Mutating a minibinder against a DUF4065 domain-containing protein from Actinomycetes

Target sequence: MSDHTYRAIDIAKWFVAWADPEDALTNMKLQKLLYYAQGHHLGSNGKPLFSDSLQAWSHGPVVPAVYHEFKRFGAAPIELDDSDDFTWDRIDDDTSFYLGQVWNTYGGFTAARLRNMTHEEAPWLNAWGEGDLRGSTIAVDDMRSFFAPAAQR

Starting binder: MKKYKDMTIEELKKYSKKIIKDLYEHAYKSSGGIEPKEPLEYQAEDIKERLERNKKKREERKKNGGKK

Predicted starting complex, target first:
């Protein structure tokens, strides 16, 4: 849909701002939503949604820059500061609609459920190895193949 | 292709069914058969409404110099 490739931090802030207070978003859950947003974008469009790499960490896929940005919240819900409006401007309407679909599909799962799902999927498994490859980049081609619509697989 | 905000609800539901079908299948399979919480057609309508609310909120904060 959009030809623009984003920074993962802008997509991340979109999800944080999108979440209602009752669906408050933690750093761990945010990382899983970023993974699924990137994966499905690659599977459907062939192109990444954001330019940042995902790495295979022990608790699932992580975008390190985003993780470190929100690390100060620990396990508590993330709260955006006065720059929240800035984030909305940086993502076009078509992409925002797509991210809403990702949220509605995956946002109802717990962070632990999402982590367990990623642990059973080829992109994380291939990058993780048997723990020997921790922190390795999750291959874009693996995500593209895994998330491709059935008609395209 | 028509932009999402120029689509009728019917056109949006048709467009959404294509995207959501692929998302839903992967989530259902990966979760071991747990369905997403909301029906797909309601998701499309809710997203459109929520995006318009968020854009309105964004314009209001711009007018007020970024304060909440």
């Amino acid at each position: 849909m959009s030809d623009h490739t984003y920074r993962a931090i802008d997509i991340a802030k979109w999800f944080v701002a999108w979440a209602d207070p009752e669906d408050a978003l933690t750093n761990m859950k945010l990382q899983k939503l970023l993974y699924y947003a990137q994966g499905h974008h690659l599977g459907s469009n062939g192109k990444p949604l954001f330019s940042d790499s995902l790495q295979a960490w022990s608790h699932g896929p992580v975008v390190p820059a985003v993780y470190h940005e929100f690390k100060r919240f620990g396990a508590a819900p993330i709260e955006l500061d006065d720059s929240d409006d800035f984030t909305w401007d940086r993502i076009d309407d078509d992409t925002s609609f797509y991210l809403g679909q990702v949220w509605n599909t995956y946002g109802g799962f717990t962070a632990a459920r999402l982590r367990n799902m990623t642990h059973e999927e080829a992109p994380w498994l291939n990058a993780w190895g048997e723990g020997d490859l921790r922190g390795s980049t999750i291959a874009v081609d693996d995500m593209r193949s895994f998330f491709a619509p059935a008609a395209q697989r | 292709m028509k932009k999402y905000k120029d689509m009728t609800i019917e056109e949006l539901k048709k467009y959404s069914k294509k995207i959501i079908k692929d998302l839903y299948e992967h989530a259902y399979k990966s979760s071991g058969g747990i369905e997403p919480k909301e029906p797909l057609e309601y998701q499309a309508e809710d997203i459109k409404e929520r995006l318009e609310r968020n854009k309105k909120k964004r314009e209001e904060r711009k007018k007020n110099g970024g304060k909440k």

All structures and effects on binding described here were predicted by computer, and none was measured.

1. The mutant L12I/S30E/L51I was expected to be a weaker binder than the starting design, which served as the first reference. In that design, binder Leu12 lay against target Phe97, and binder Leu51 against target Trp14 and Trp18. Binder Ser30 hydrogen-bonded to target Glu121, so a glutamate there may have introduced charge repulsion. The mutant could not be placed reliably on the target, leaving its own contacts unknown.

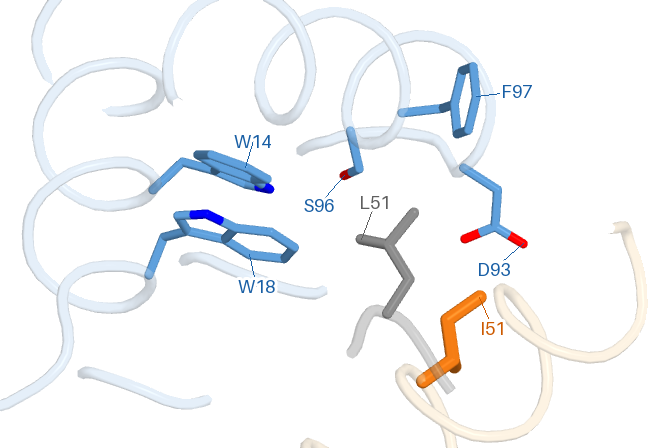
L51I overlaid on the reference pose near target Trp14 and Trp18, with the old side chain gray, the new one orange and target residues blue. These views use one predicted model apiece and draw its polar contacts as dashes; only those that persist from model to model count as bonds in the text.

2. Y24M/H26F/R50W also gave a weaker predicted binder. Binder His26 had rested against target His40 and Phe147, while binder Arg50 had hydrogen-bonded to the backbone of target Trp18. Binder Tyr24 had only grazed the target. Tryptophan may have been unable to reproduce the bond made by the long, flexible arginine, although no dependable structure emerged to confirm this.

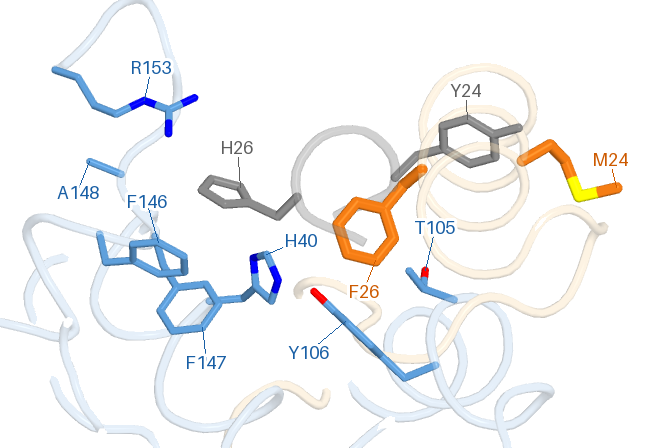
H26F and Y24M overlaid on the reference pose, with target His40, Thr105 and Phe147.

3. With H26W/I47R/R58L, binding was expected to weaken. Binder Ile47 had contacted target Trp18 and Phe97, an aromatic patch probably ill suited to burying a charge, and tryptophan at binder position 26 may have crowded target His40 and Phe147. Binder Arg58 had been peripheral. The new binding geometry was uncertain.

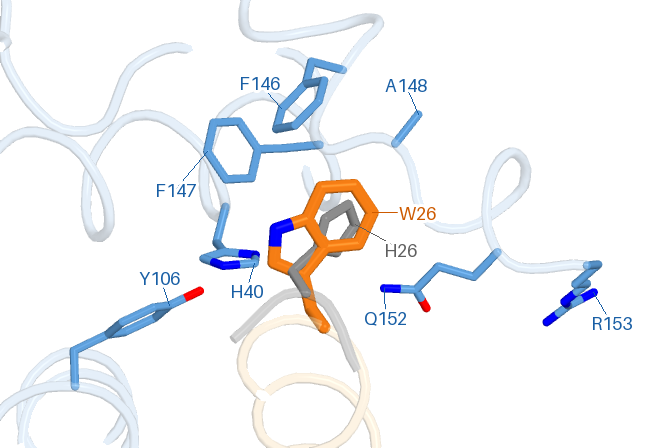
H26W beside target His40, Tyr106, Phe146 and Phe147.

4. A weaker binder was predicted for S30I/S31L/N54I. Both binder serines had touched target Met117, whereas binder Asn54 had only brushed target Trp18. Isoleucine could not keep the side-chain hydrogen bond to target Glu121, and the bulkier pair may not have fitted, but the complex was too uncertain to tell.

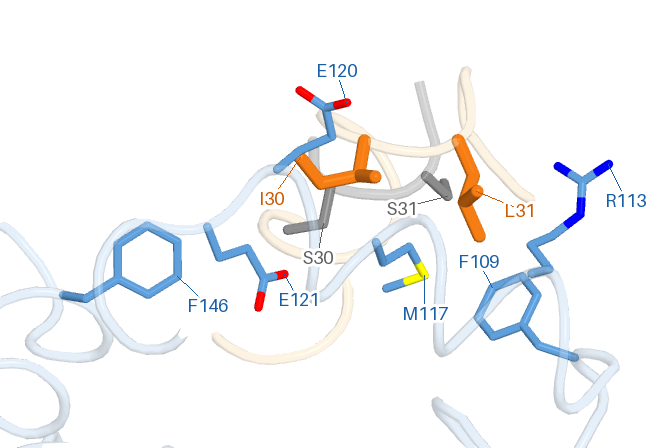
S31L and S30I near target Phe109, Met117 and Glu121.

5. I47T/L51Q/R58Y was expected to bind about as well as the reference. Binder Thr47 kept contact with target Phe97 but lost Trp18, and binder Gln51 traded target Trp14 for a hydrogen bond to the backbone of target Ser96. Binder Tyr58 reached target Ala17, Phe86 and Trp88. Gains and losses may have cancelled, and the mutations were not kept.

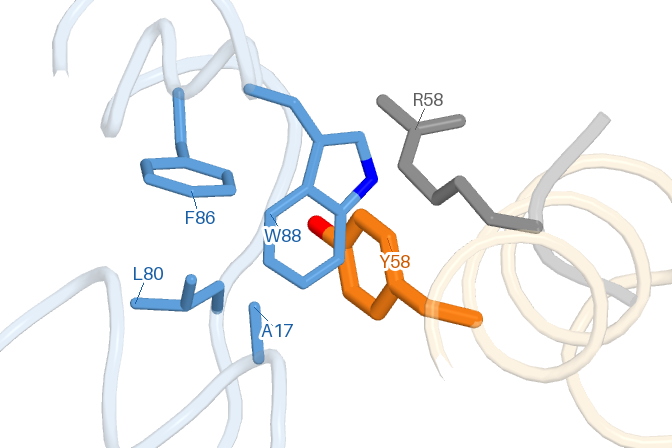
R58Y with target Ala17, Phe86 and Trp88, the old binder overlaid on the new pose.

6. Predicted binding was essentially unchanged by L12R/P36I/G66S, so the starting design remained the reference. Binder position 12 lost its contact with target Phe97, and position 36 exchanged contact with target Thr105 for a glancing one with Asn104. Binder position 66 made no lasting contact in either form. Neither binder Leu12 nor Pro36 therefore seemed essential.

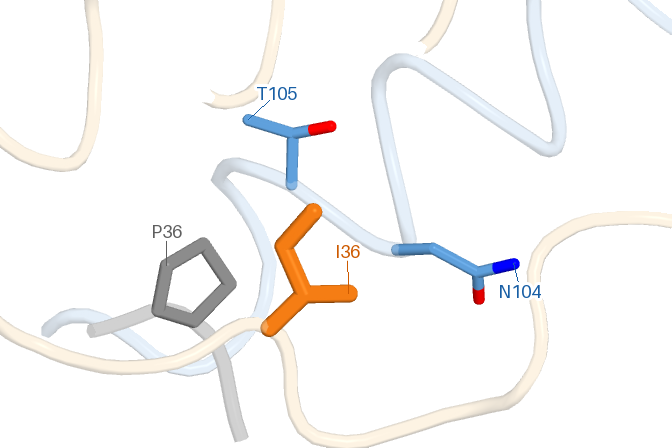
P36I beside target Asn104 and Thr105.

7. A27K/P36H/K55Y was expected to be a weaker binder. Binder Ala27, in the first helix, had sat directly against target Tyr106, where a long, charged lysine may have lacked room. Binder Pro36 had already tolerated one replacement, and binder Lys55 had no stable partner. Suspicion thus fell on A27K, though without a reliable structure to support it.

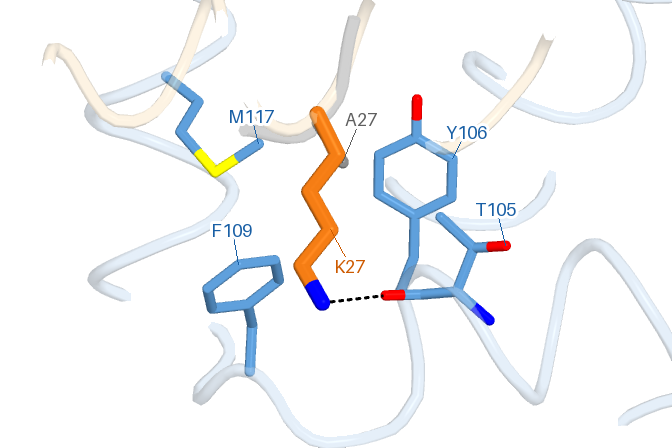
A27K among target Thr105, Tyr106, Phe109 and Met117.

8. S30A/I47V/K68R was expected to be a stronger binder and became the reference. Binder Ala30 stayed against target Met117 without serine's bond to target Glu121, binder Val47 kept target Trp18 but lost Phe97, and binder Arg68 found no lasting partner. The binder shifted, bringing its Ile19 to target Tyr98 and its His26 to target Tyr36 and into a hydrogen bond with target Tyr106, while its Tyr4 lost contacts. The smaller side chains may have allowed this reseating, but no mutation was tested alone.

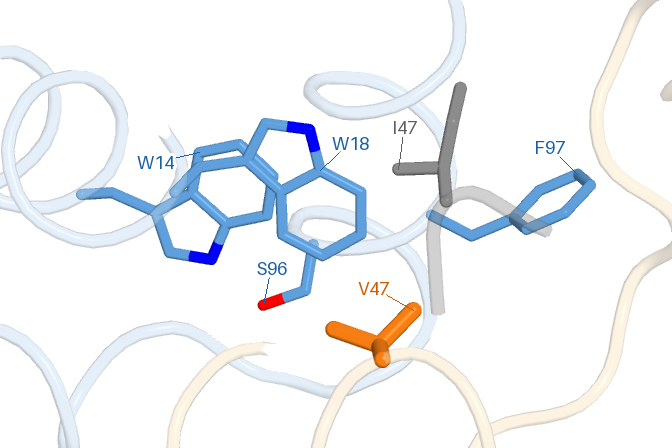
I47V near target Trp18 and Phe97, the old binder overlaid on the new pose.

9. Against this new reference, L23D/A44G/R58E was a weaker predicted binder. Binder Leu23 had nestled among target His40, Gln101, Val102 and Thr105, where burying an aspartate would probably be costly. Binder Ala44 and Arg58 had touched target Asp93 and Ala17, respectively, and glycine may also have loosened the second helix. The mutant's placement remained unresolved.

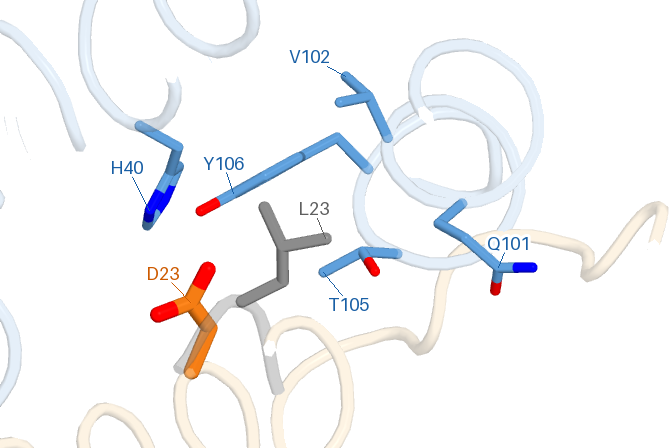
L23D overlaid on the reference pose, with target His40, Gln101, Val102 and Thr105.

10. A30S/S31E/R50K was expected to be a much weaker binder. Binder position 30 merely regained its original serine, but position 31 acquired a charge where it had met the ring of target Phe109, probably a poor match. Binder Arg50 had held both the backbone of target Trp18 and a salt bridge with target Asp20. No trustworthy complex showed whether lysine kept them.

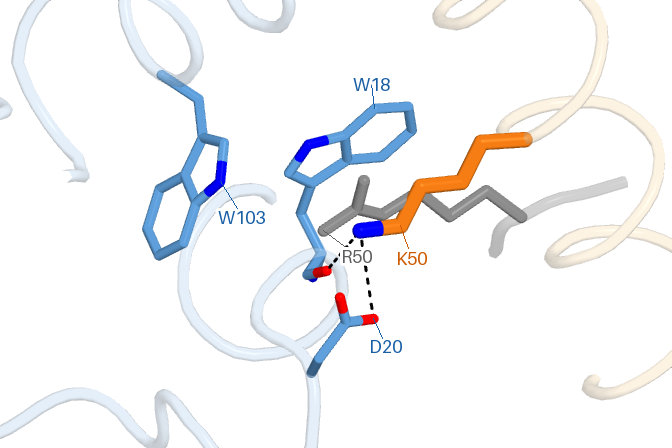
R50K with target Trp18, Asp20 and Trp103.

11. For I20W/D22E/I34R, the prediction was a weaker binder. Binder Trp20 only skimmed target Gln101, against which isoleucine had fitted. Binder Arg34 retained target Phe109 but brought its positive charge close to target Arg113, and binder Arg61 lost a salt bridge with target Glu22. These costs apparently outweighed a new hydrogen bond from the binder's own Glu22 to target Ser44.

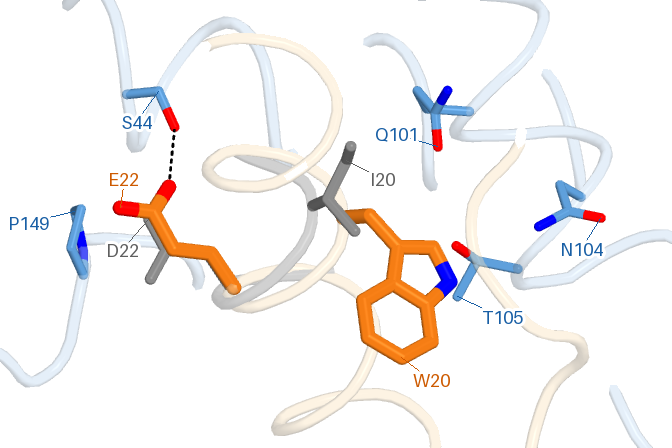
D22E and I20W near target Ser44, Gln101 and Pro149.

12. L23F/L40V/R50K was likewise expected to bind more weakly. Binder Phe23 kept leucine's partners and added target Tyr98, but binder His26 lost its hydrogen bond to target Tyr106. Binder Val40 largely withdrew from target Gln101 and Asn104, and binder Lys50 touched target Trp18 without either of arginine's polar links. Extra contact at one site seemingly did not repay the losses elsewhere.

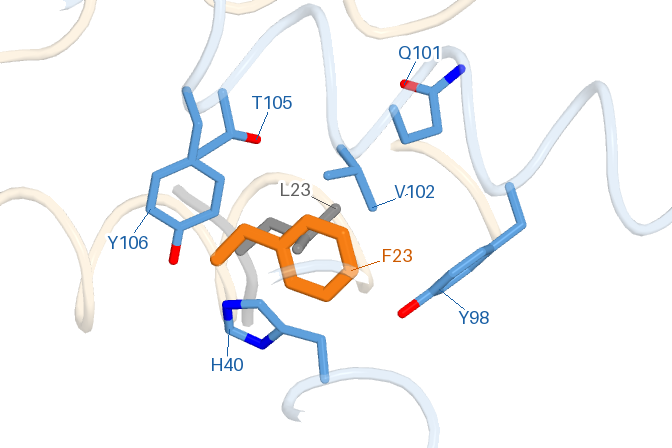
L23F among target His40, Tyr98, Gln101, Val102 and Thr105.

13. A27L/E38G/R50K gave a much weaker predicted binder. Binder Ala27 had lain against target Tyr106 and Phe109, and the backbone of binder Glu38 had bonded to target Asn104. Leucine, like lysine earlier, may have been too large for position 27. With no credible placement, its effect could not be separated from a more flexible loop or the loss of binder Arg50.

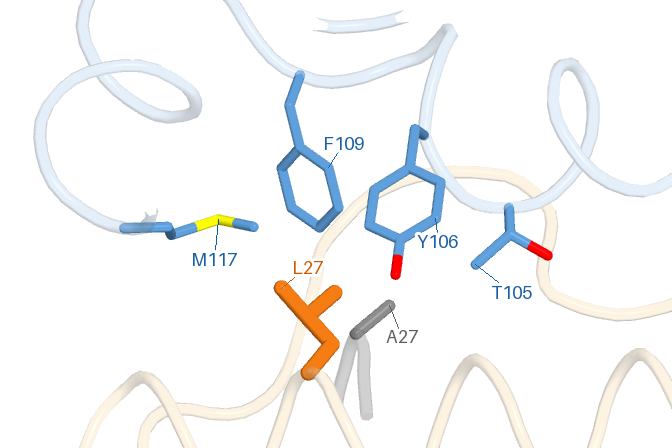
A27L beside target Tyr106 and Phe109.

14. D22N/H26Y/S31D was expected to bind far more weakly than the reference. Binder Asp22 had touched target Pro149, while binder His26 had sat among aromatic rings and hydrogen-bonded to target Tyr106 and Glu121. Tyrosine may have disrupted that arrangement, and binder position 31 again carried an acid toward target Phe109. The mutant's own contacts could not be established.

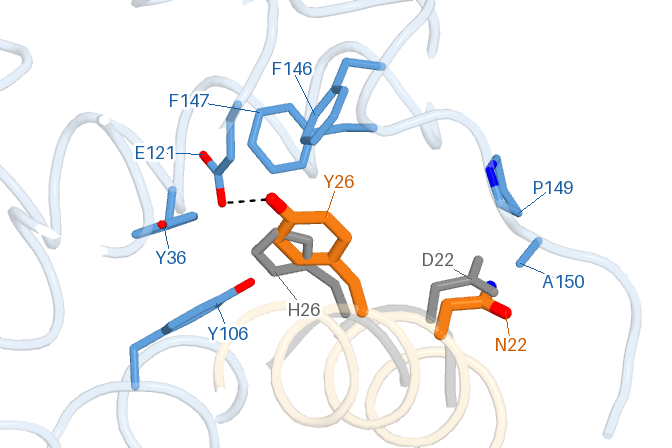
H26Y and D22N with target Tyr36, Tyr106, Glu121 and Pro149.

15. The mutant R50K/N54E/R61H was expected to be a weaker binder. Here binder Lys50 preserved arginine's contacts. Binder Glu54, however, lost asparagine's hydrogen bonds to the backbone of target Ala17, Trp18 and Ala19, meeting target Trp88 instead, and binder His61 lost the salt bridge with target Glu22. The whole binder also shifted and its His26 lost contacts, so the cause may have been spread across the interface.

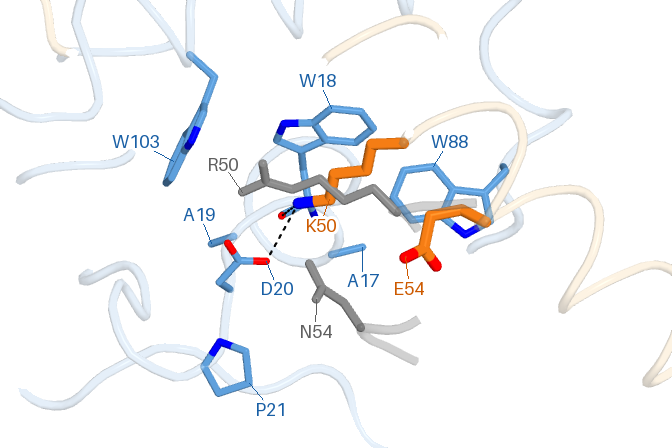
R50K and N54E near target Trp18, Asp20 and Trp88.

16. E35K/E38I/N54S was expected to be a much stronger binder, and all three mutations were carried forward. In the binder's loop, Lys35 made no lasting contact, while Ile38 leaned on target Asn104 in place of a backbone hydrogen bond. Binder Ser54 gave up asparagine's hydrogen bonds. The binder moved, its Lys3 meeting target Asp94 and its Tyr4 regaining target Asp93 and Phe97. Removing two glutamates may have suited this acidic target, but the contacts alone did not explain so large a gain.

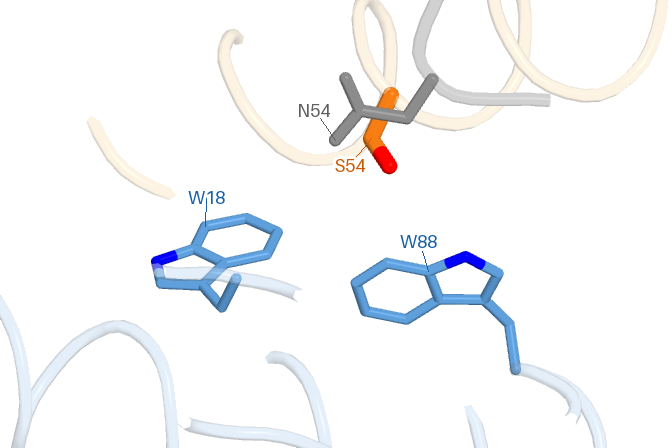
N54S with target Trp18 and Trp88, the old binder overlaid on the new pose.

17. Added to that reference, Q43M/E45V/D46A gave a stronger predicted binder and was kept. Binder Met43 settled against target Asn104 and Thr105, whereas glutamine had hardly reached the surface. Binder Ala46 lost aspartate's hydrogen bond to target Asn104, and binder position 45 stayed out of the interface. Better nonpolar contact, less negative charge and alanine's preference for helices could each have contributed.

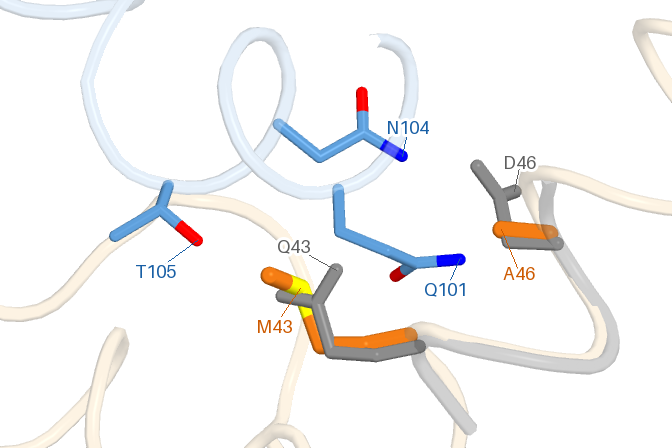
Q43M and D46A beside target Gln101, Asn104 and Thr105.

The best design overall carried S30A/E35K/E38I/Q43M/E45V/D46A/I47V/N54S/K68R. It was expected to be a much stronger binder than the starting design, and its interface was modelled with confidence.

Final binder: MKKYKDMTIEELKKYSKKIIKDLYEHAYKASGGIKPKIPLEYMAVAVKERLERSKKKREERKKNGGKR

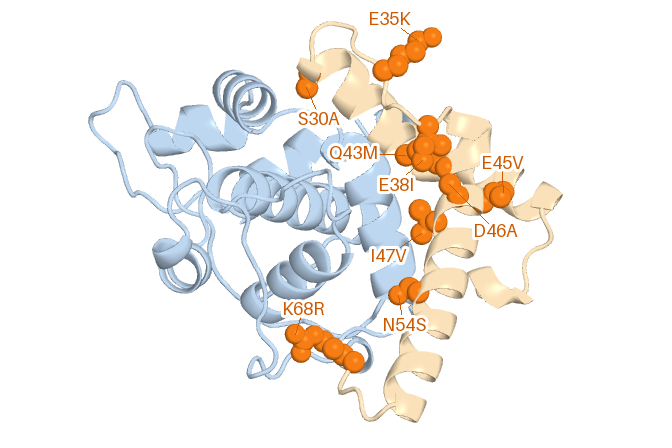
The final complex, with the target pale blue, the binder pale orange and side chains that differ from the start as orange spheres.

On the binder's first helix, the predictions favored nonpolar Leu23 against target His40 and Val102, and His26 against target Phe146 and Phe147. They also favored small side chains at binder positions 27, 30 and 31, facing target Tyr106, Phe109 and Met117. Nonpolar binder residues carried much of the remaining interface: Ile34 at target Phe109, Ile38 and Met43 at target Asn104, and Tyr4, Val47 and Leu51 around target Phe97. Basic binder residues complemented the target's acids, with Lys3, Lys5 and Arg50 pairing with target Asp94, Asp93 and Asp20, respectively.

The predictions disfavored mutants with acids at binder positions 23 or 31, larger rings at 26, bulk at 27, a positive charge beside target Arg113, or a replacement for binder Arg50. Because mutations always came in groups, each of these preferences remained an inference.